Biochemist: The target is a BP74 N-terminal domain-containing protein from Pseudomonadota.

Target sequence: MSKEYRGVSERGDFHEALQAAIATAKESLPSSLVGWELVSVRGENGGFIQVNSLEVLIRVTSPEIEASEVAYFEVIDSSNKPFIIMLVEAEKIAHARKVINGTEKSKVHVQGLIVKSAESYNPNWSFHLEPSSIGFFEFAIEVCDAAASLVEEDLDSVGGAFLPGNHWCPWSSKLVREVQE

Starting minibinder: SEKEKLIEEMKEILKKYDEGNLTYDEYQRIKHKVHKFLDENYGLPYLFPAYSIDEFMEVLKIYLAFLE

Predicted structure:
């Protein structure tokens, strides 16, 4: 998840709106270098009161944002139903992005420890993966392999003979895209 | 019986596999049923590791021979 900042010009001036967004970002970040990407430009002009507004939204990067970043990813397995994971470590977030863009081709499957409770970011399922436990694999032993739908159907049995240690390594899992919370 | 039903299902799955007709979902279901049955009745889940569907099908043949 990237940090977004908004800037406005009451004169319809893009440079003024952009500089306002950048200034806001720099006030909240101690780094002297701030990267940005344009997200949207929106404006209104006219009307009875003669509005002339321009709004710029930017997505910002900095060492502070990258170090504190959490990111969410959609995973699909043979159950064909979105499963959302939250990654809390910069190297794992970077790895997931490489899997999605195709530069990582070996460790493309998702594994982790099952927590038997729902999470708001993973609304389709009664369970989720403990964020700090999440990893990526190319091959794994069949003992931790199960479809997400099978995990849901027999969730009470997880951690016994079924998925011992709550360890889950679905072989058909595929990172699809990065999503917003 | 539960055992006899499982044996017949295992044979059907092996046949589907040999014919190239086994789906991933069918593989997942038979794996779960067999391991659960072996655990509940013999305390013997996961005796033989497998790292692919092909390897698991060889393991399934061993389990079938054991149960028959």
């Amino acid at each position: 998840m990237s940090k977004e900042y908004r800037g406005v010009s009451e004169r319809g001036d893009f440079h003024e709106a952009l500089q306002a967004a950048i200034a806001t970002a720099k006030e909240s970040l101690p780094s002297s270098l701030v990267g940005w990407e344009l997200v949207s430009v929106r404006g209104e002009n006219g009307g009875f009161i003669q509005v002339n507004s321009l709004e710029v939204l930017i997505r910002v990067t900095s060492p502070e944002i990258e170090a504190s970043e959490v990111a969410y990813f959609e995973v699909i397995d043979s159950s064909n139903k979105p499963f959302i994971i939250m990654l809390v470590e910069a190297e794992k977030i970077a790895h997931a992005r490489k899997v999605i863009n195709g530069t990582e081709k070996s460790k493309v499957h998702v594994q982790g420890l099952i927590v038997k409770s729902a999470e708001s970011y993973n609304p389709n399922w009664s369970f989720h993966l403990e964020p700090s436990s999440i990893g990526f694999f190319e091959f794994a032993i069949e003992v931790c392999d199960a479809a997400a739908s099978l995990v849901e159907e027999d969730l009470d049995s997880v951690g016994g003979a079924f998925l011992p240690g709550n360890h889950w390594c679905p072989w058909s899992s595929k990172l699809v895209r990065e999503v917003q919370e | 019986s539960e055992k006899e039903k499982l044996i017949e299902e295992m044979k059907e799955i092996l046949k589907k596999y040999d014919e190239g007709n086994l789906t991933y979902d069918e593989y997942q279901r038979i794996k779960h049923k067999v391991h659960k049955f072996l655990d509940e009745n013999y305390g013997l889940p996961y005796l033989f590791p497998a790292y692919s569907i092909d390897e698991f099908m060889e393991v399934l043949k061993i389990y079938l021979a054991f149960l028959e």

Structural biologist: All structures and effects here come from computation, not from experiment.

Biochemist: What does E9Q do in the binder's first helix?

Structural biologist: Predicted binding is unchanged. Neither glutamate nor glutamine makes a lasting contact with the target, so this charge appears unimportant.

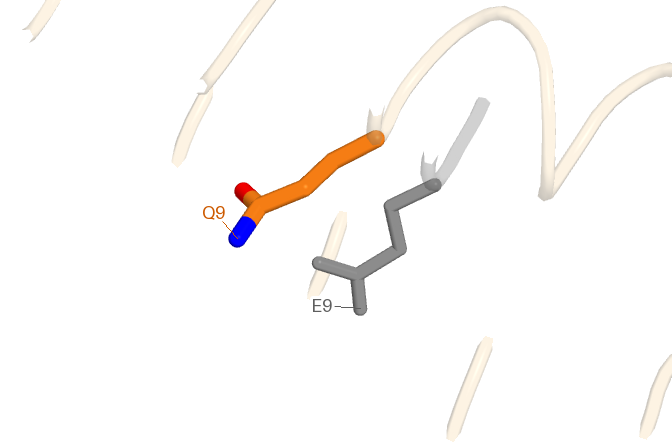
E9Q, with the old side chain gray and the new one orange; target residues, blue in other close-ups, are too distant to appear. In every panel, a dashed line is a polar contact in that particular model; the text follows the consensus of the predictions, so the two can differ.

Biochemist: And Y51I, in the binder's loop?

Structural biologist: It is expected to reduce affinity. The tyrosine rests against target A140 and I141, whereas the isoleucine variant cannot be placed reliably. A short, branched side chain may cover that nonpolar patch less well.

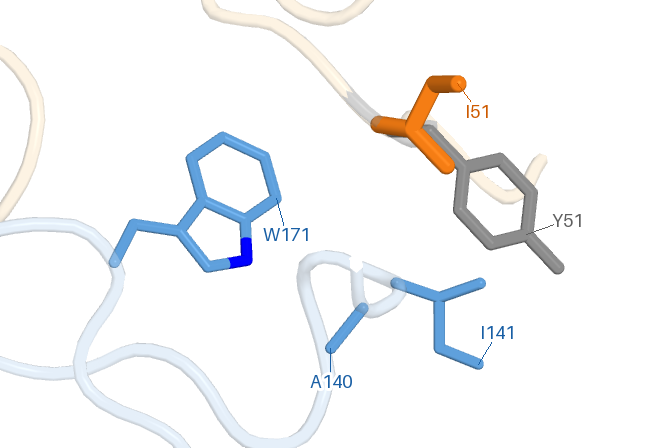
Y51I beside target A140, I141 and W171.

Biochemist: What about F48V, in the same loop?

Structural biologist: It makes no real difference to predicted binding. Both side chains only graze target E142, suggesting that the ring adds little.

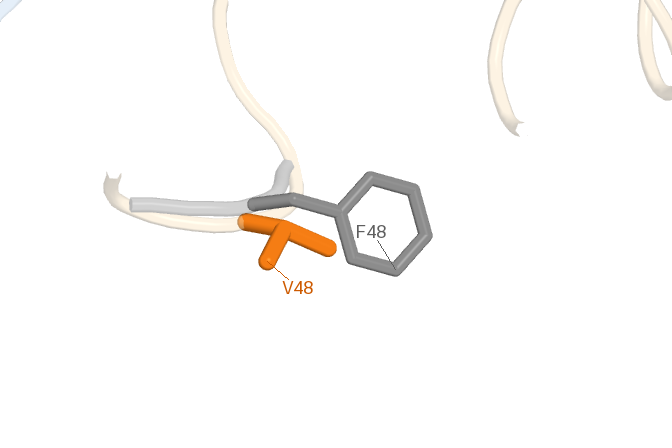
F48V, with no target residue near enough to draw.

Biochemist: How does I53A fare in helix 3?

Structural biologist: It is a predicted loss. Isoleucine only brushes target W171, yet with alanine the binding arrangement becomes uncertain. So light a contact hardly explains this; perhaps I53 supports the binder's fold.

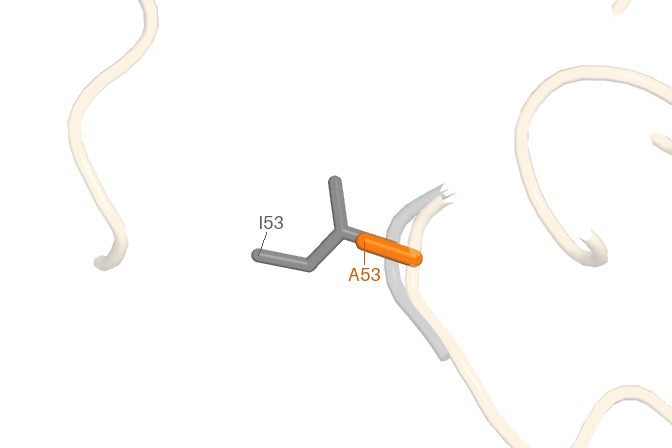
The binder's I53A site.

Biochemist: What happens with Y51M?

Structural biologist: That is expected to hurt badly. The ring lying against target A140 and I141 is gone, and no dependable complex emerges. Methionine and isoleucine are both hydrophobic, so I infer that tyrosine's particular shape matters.

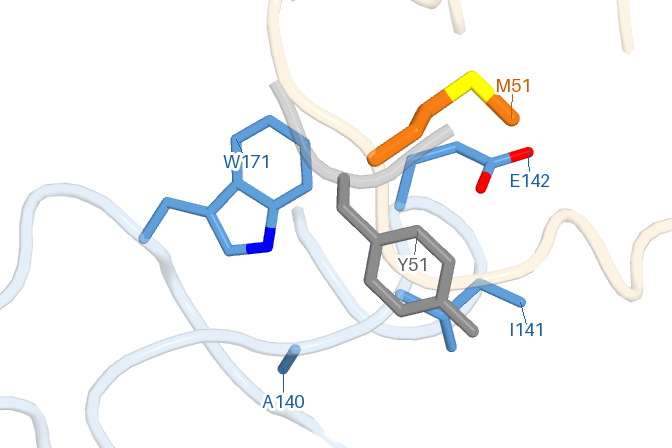
Y51M overlaid on the parent's pose, with target A140, I141, E142 and W171.

Biochemist: And Y46L, earlier in that loop?

Structural biologist: Predicted binding stays about level. Tyrosine touches target V143, A161 and P164 and hydrogen-bonds to the A161 backbone. Leucine keeps only V143, while binder Q28 gains packing against target D145. The lost contacts seem dispensable or offset.

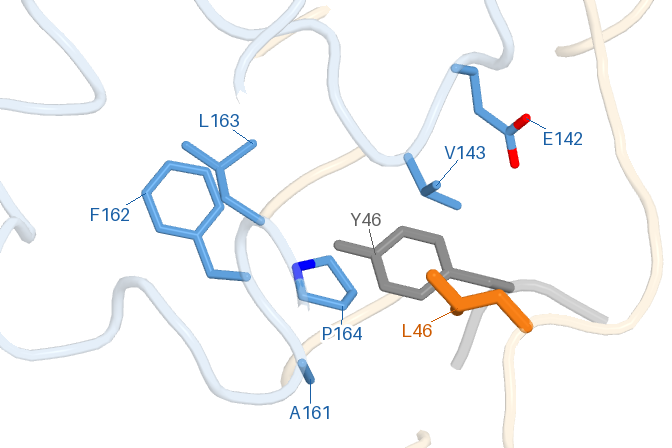
Y46L among target E142, V143 and A161 through P164.

Biochemist: What does F56Y do in helix 3?

Structural biologist: It is expected to enhance affinity, and this variant becomes the parent sequence. Phenylalanine hardly reaches target E142, but tyrosine settles against it, its hydroxyl perhaps suiting the acidic neighbor. Binder Y24 also gains contact with target W171, while binder Y46 trades its packing and hydrogen bond at target A161 for contact with E142.

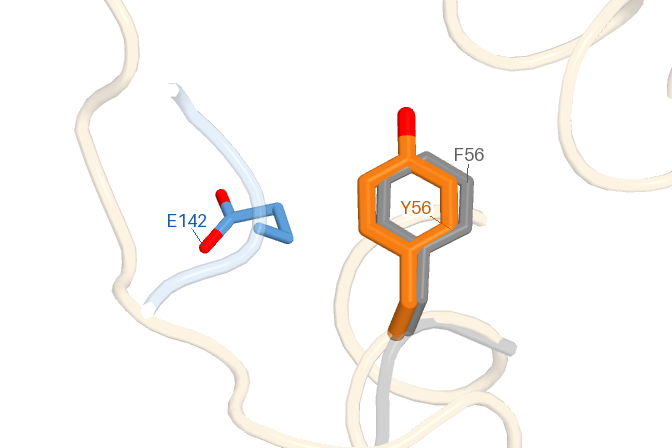
F56Y next to target E142.

Biochemist: On that background, what about Y46P?

Structural biologist: Predicted binding is improved, so the mutation joins F56Y in the parent sequence. Tyrosine contacts target E142 and V143, and proline retains just V143. Leucine keeps that same contact without a predicted gain, so the benefit may come from proline stiffening the loop, though the backgrounds differ.

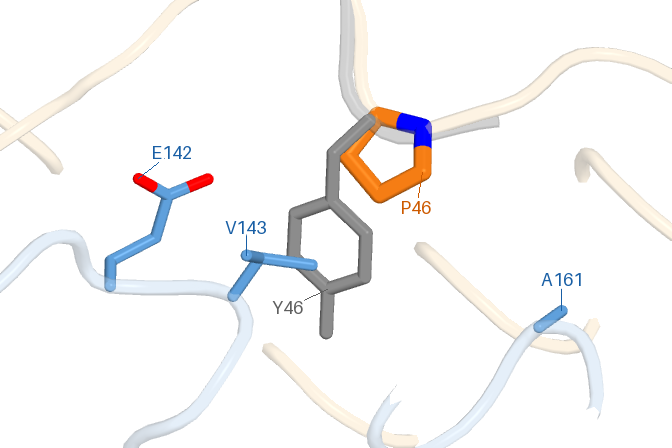
Y46P with target E142, V143 and A161.

Biochemist: How about H32I, in helix 2?

Structural biologist: This is a predicted gain, and it enters the parent sequence. Histidine touches target L150, D154 and F162, hydrogen-bonding to D154. Isoleucine keeps only F162, and binder Q28 loses packing against target A147. A nonpolar partner for the F162 ring may be worth more than a hydrogen bond that competes with water.

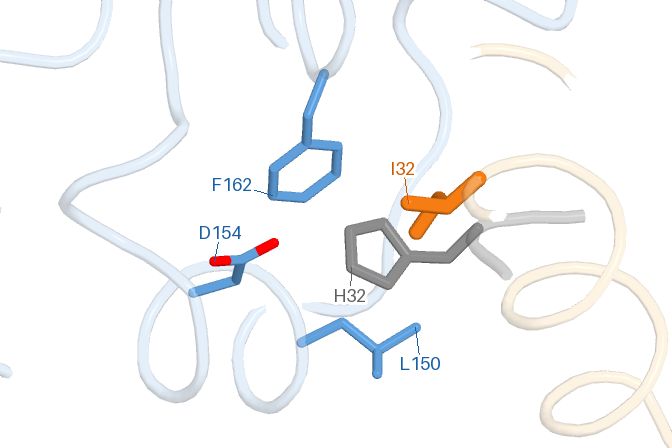
H32I facing target L150, D154 and F162.

Biochemist: And Q28V, one helical turn away?

Structural biologist: Predicted binding is sharply reduced. Glutamine hydrogen-bonds to target D145 and the A147 backbone while lying against A146 and L150. With valine, the binder finds no convincing placement, probably because the shorter side chain cannot supply those bonds.

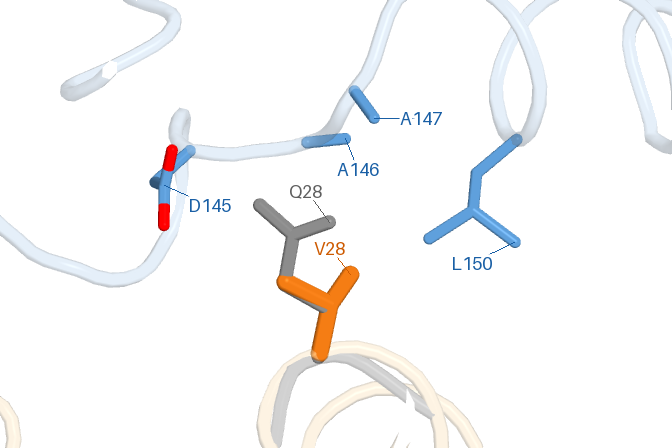
Q28V overlaid on the parent's pose, with target D145, A146, A147 and L150.

Biochemist: What does D39N do, farther along that helix?

Structural biologist: It leaves predicted binding essentially unchanged. Aspartate and the similarly sized asparagine both sit against target A161, a contact that apparently needs no charge.

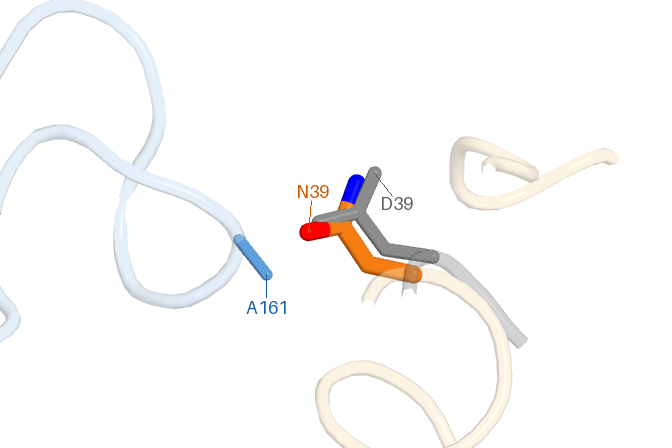
D39N beside target A161.

Biochemist: What about H35S, also in helix 2?

Structural biologist: The mutation is expected to hurt. Histidine skims target E142, V143 and A161, whereas serine just reaches A161. The ring may fill useful space, although such faint contacts leave the explanation tentative.

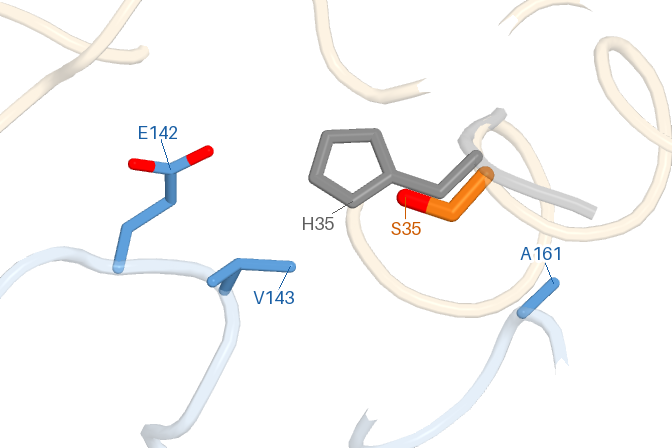
H35S near target E142, V143 and A161.

Biochemist: How does Y27R fare in that helix?

Structural biologist: It brings a large predicted loss. Tyrosine lies against target W171, and the arginine variant has no trustworthy binding geometry. A flexible, charged side chain is probably a poor substitute in this aromatic pairing.

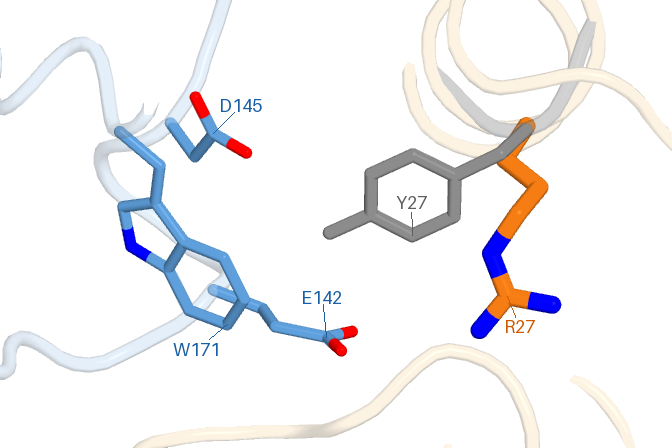
Y27R with target E142, D145 and W171.

Biochemist: Back at binder position 32, what about I32V?

Structural biologist: Expected affinity is about the same, so the parent sequence keeps isoleucine. Valine still meets target F162, and binder Q28 regains packing against target A147. Either branched hydrophobic residue seems to serve.

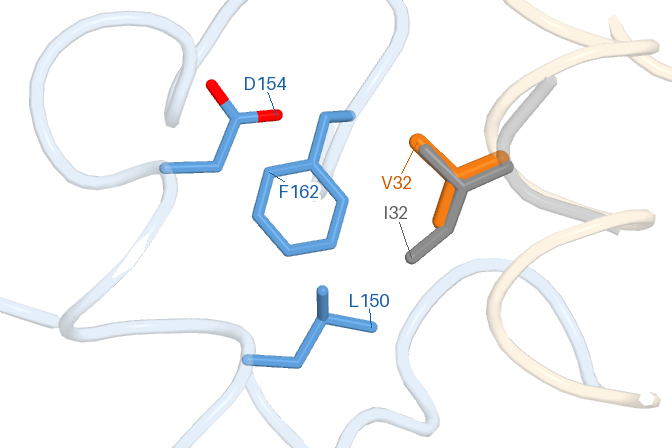
I32V facing target L150, D154 and F162.

Biochemist: And Y24F, near the start of helix 2?

Structural biologist: Predicted binding is unchanged, and tyrosine stays. Both rings contact target S78 and S172. Phenylalanine gives up the hydrogen bond to target D145 but touches W171, which tyrosine no longer does in this parent sequence. The hydroxyl may be dispensable, or the added packing may compensate.

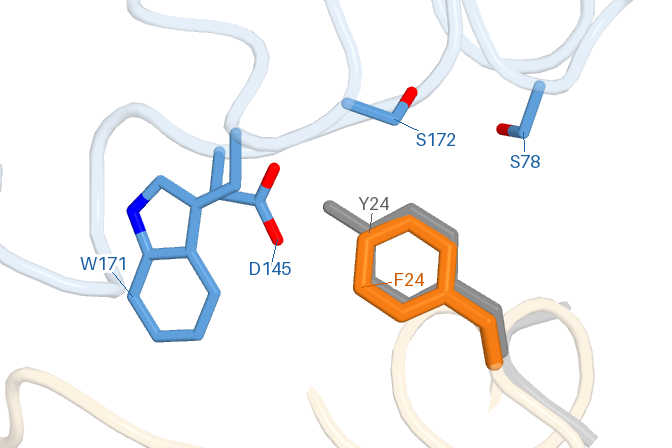
Y24F among target S78, D145, W171 and S172.

Biochemist: Which design comes out best overall?

Structural biologist: The one carrying H32I+Y46P+F56Y. Its predicted binding is greatly improved over the start, and its interface is modelled with confidence.

Final sequence: SEKEKLIEEMKEILKKYDEGNLTYDEYQRIKIKVHKFLDENYGLPPLFPAYSIDEYMEVLKIYLAFLE

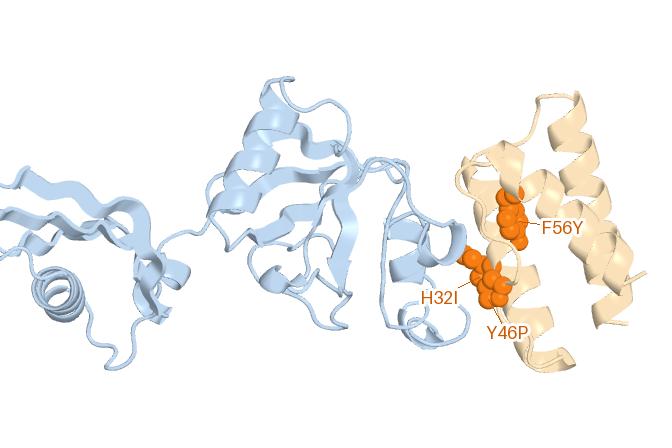
The final complex, with the target pale blue, the binder pale orange and the H32I+Y46P+F56Y side chains as orange spheres.

Biochemist: So what does this target want from a binder?

Structural biologist: The predictions favor a polar center flanked by aromatic rings. Binder Q28 hydrogen-bonds to target D145 and the A147 backbone, binder Y27 meets target W171, and binder Y51 covers target A140 and I141. Binder K31, R29 and K36 form salt bridges with target D145, E153 and D154, respectively, and the backbone of binder A50 bonds to target E142, though no variant tests these.

On the binder, they also favor a branched hydrophobic residue at 32 for target F162, proline at 46 beside target V143, and tyrosine at 56 against target E142. Position 24 accepts tyrosine or phenylalanine, and 9, 39 and 48 tolerate the mutations tried. They argue against aliphatic replacements for Y51, arginine at 27, valine at 28, and shrinking H35 or I53, however slight those two residues' contacts look.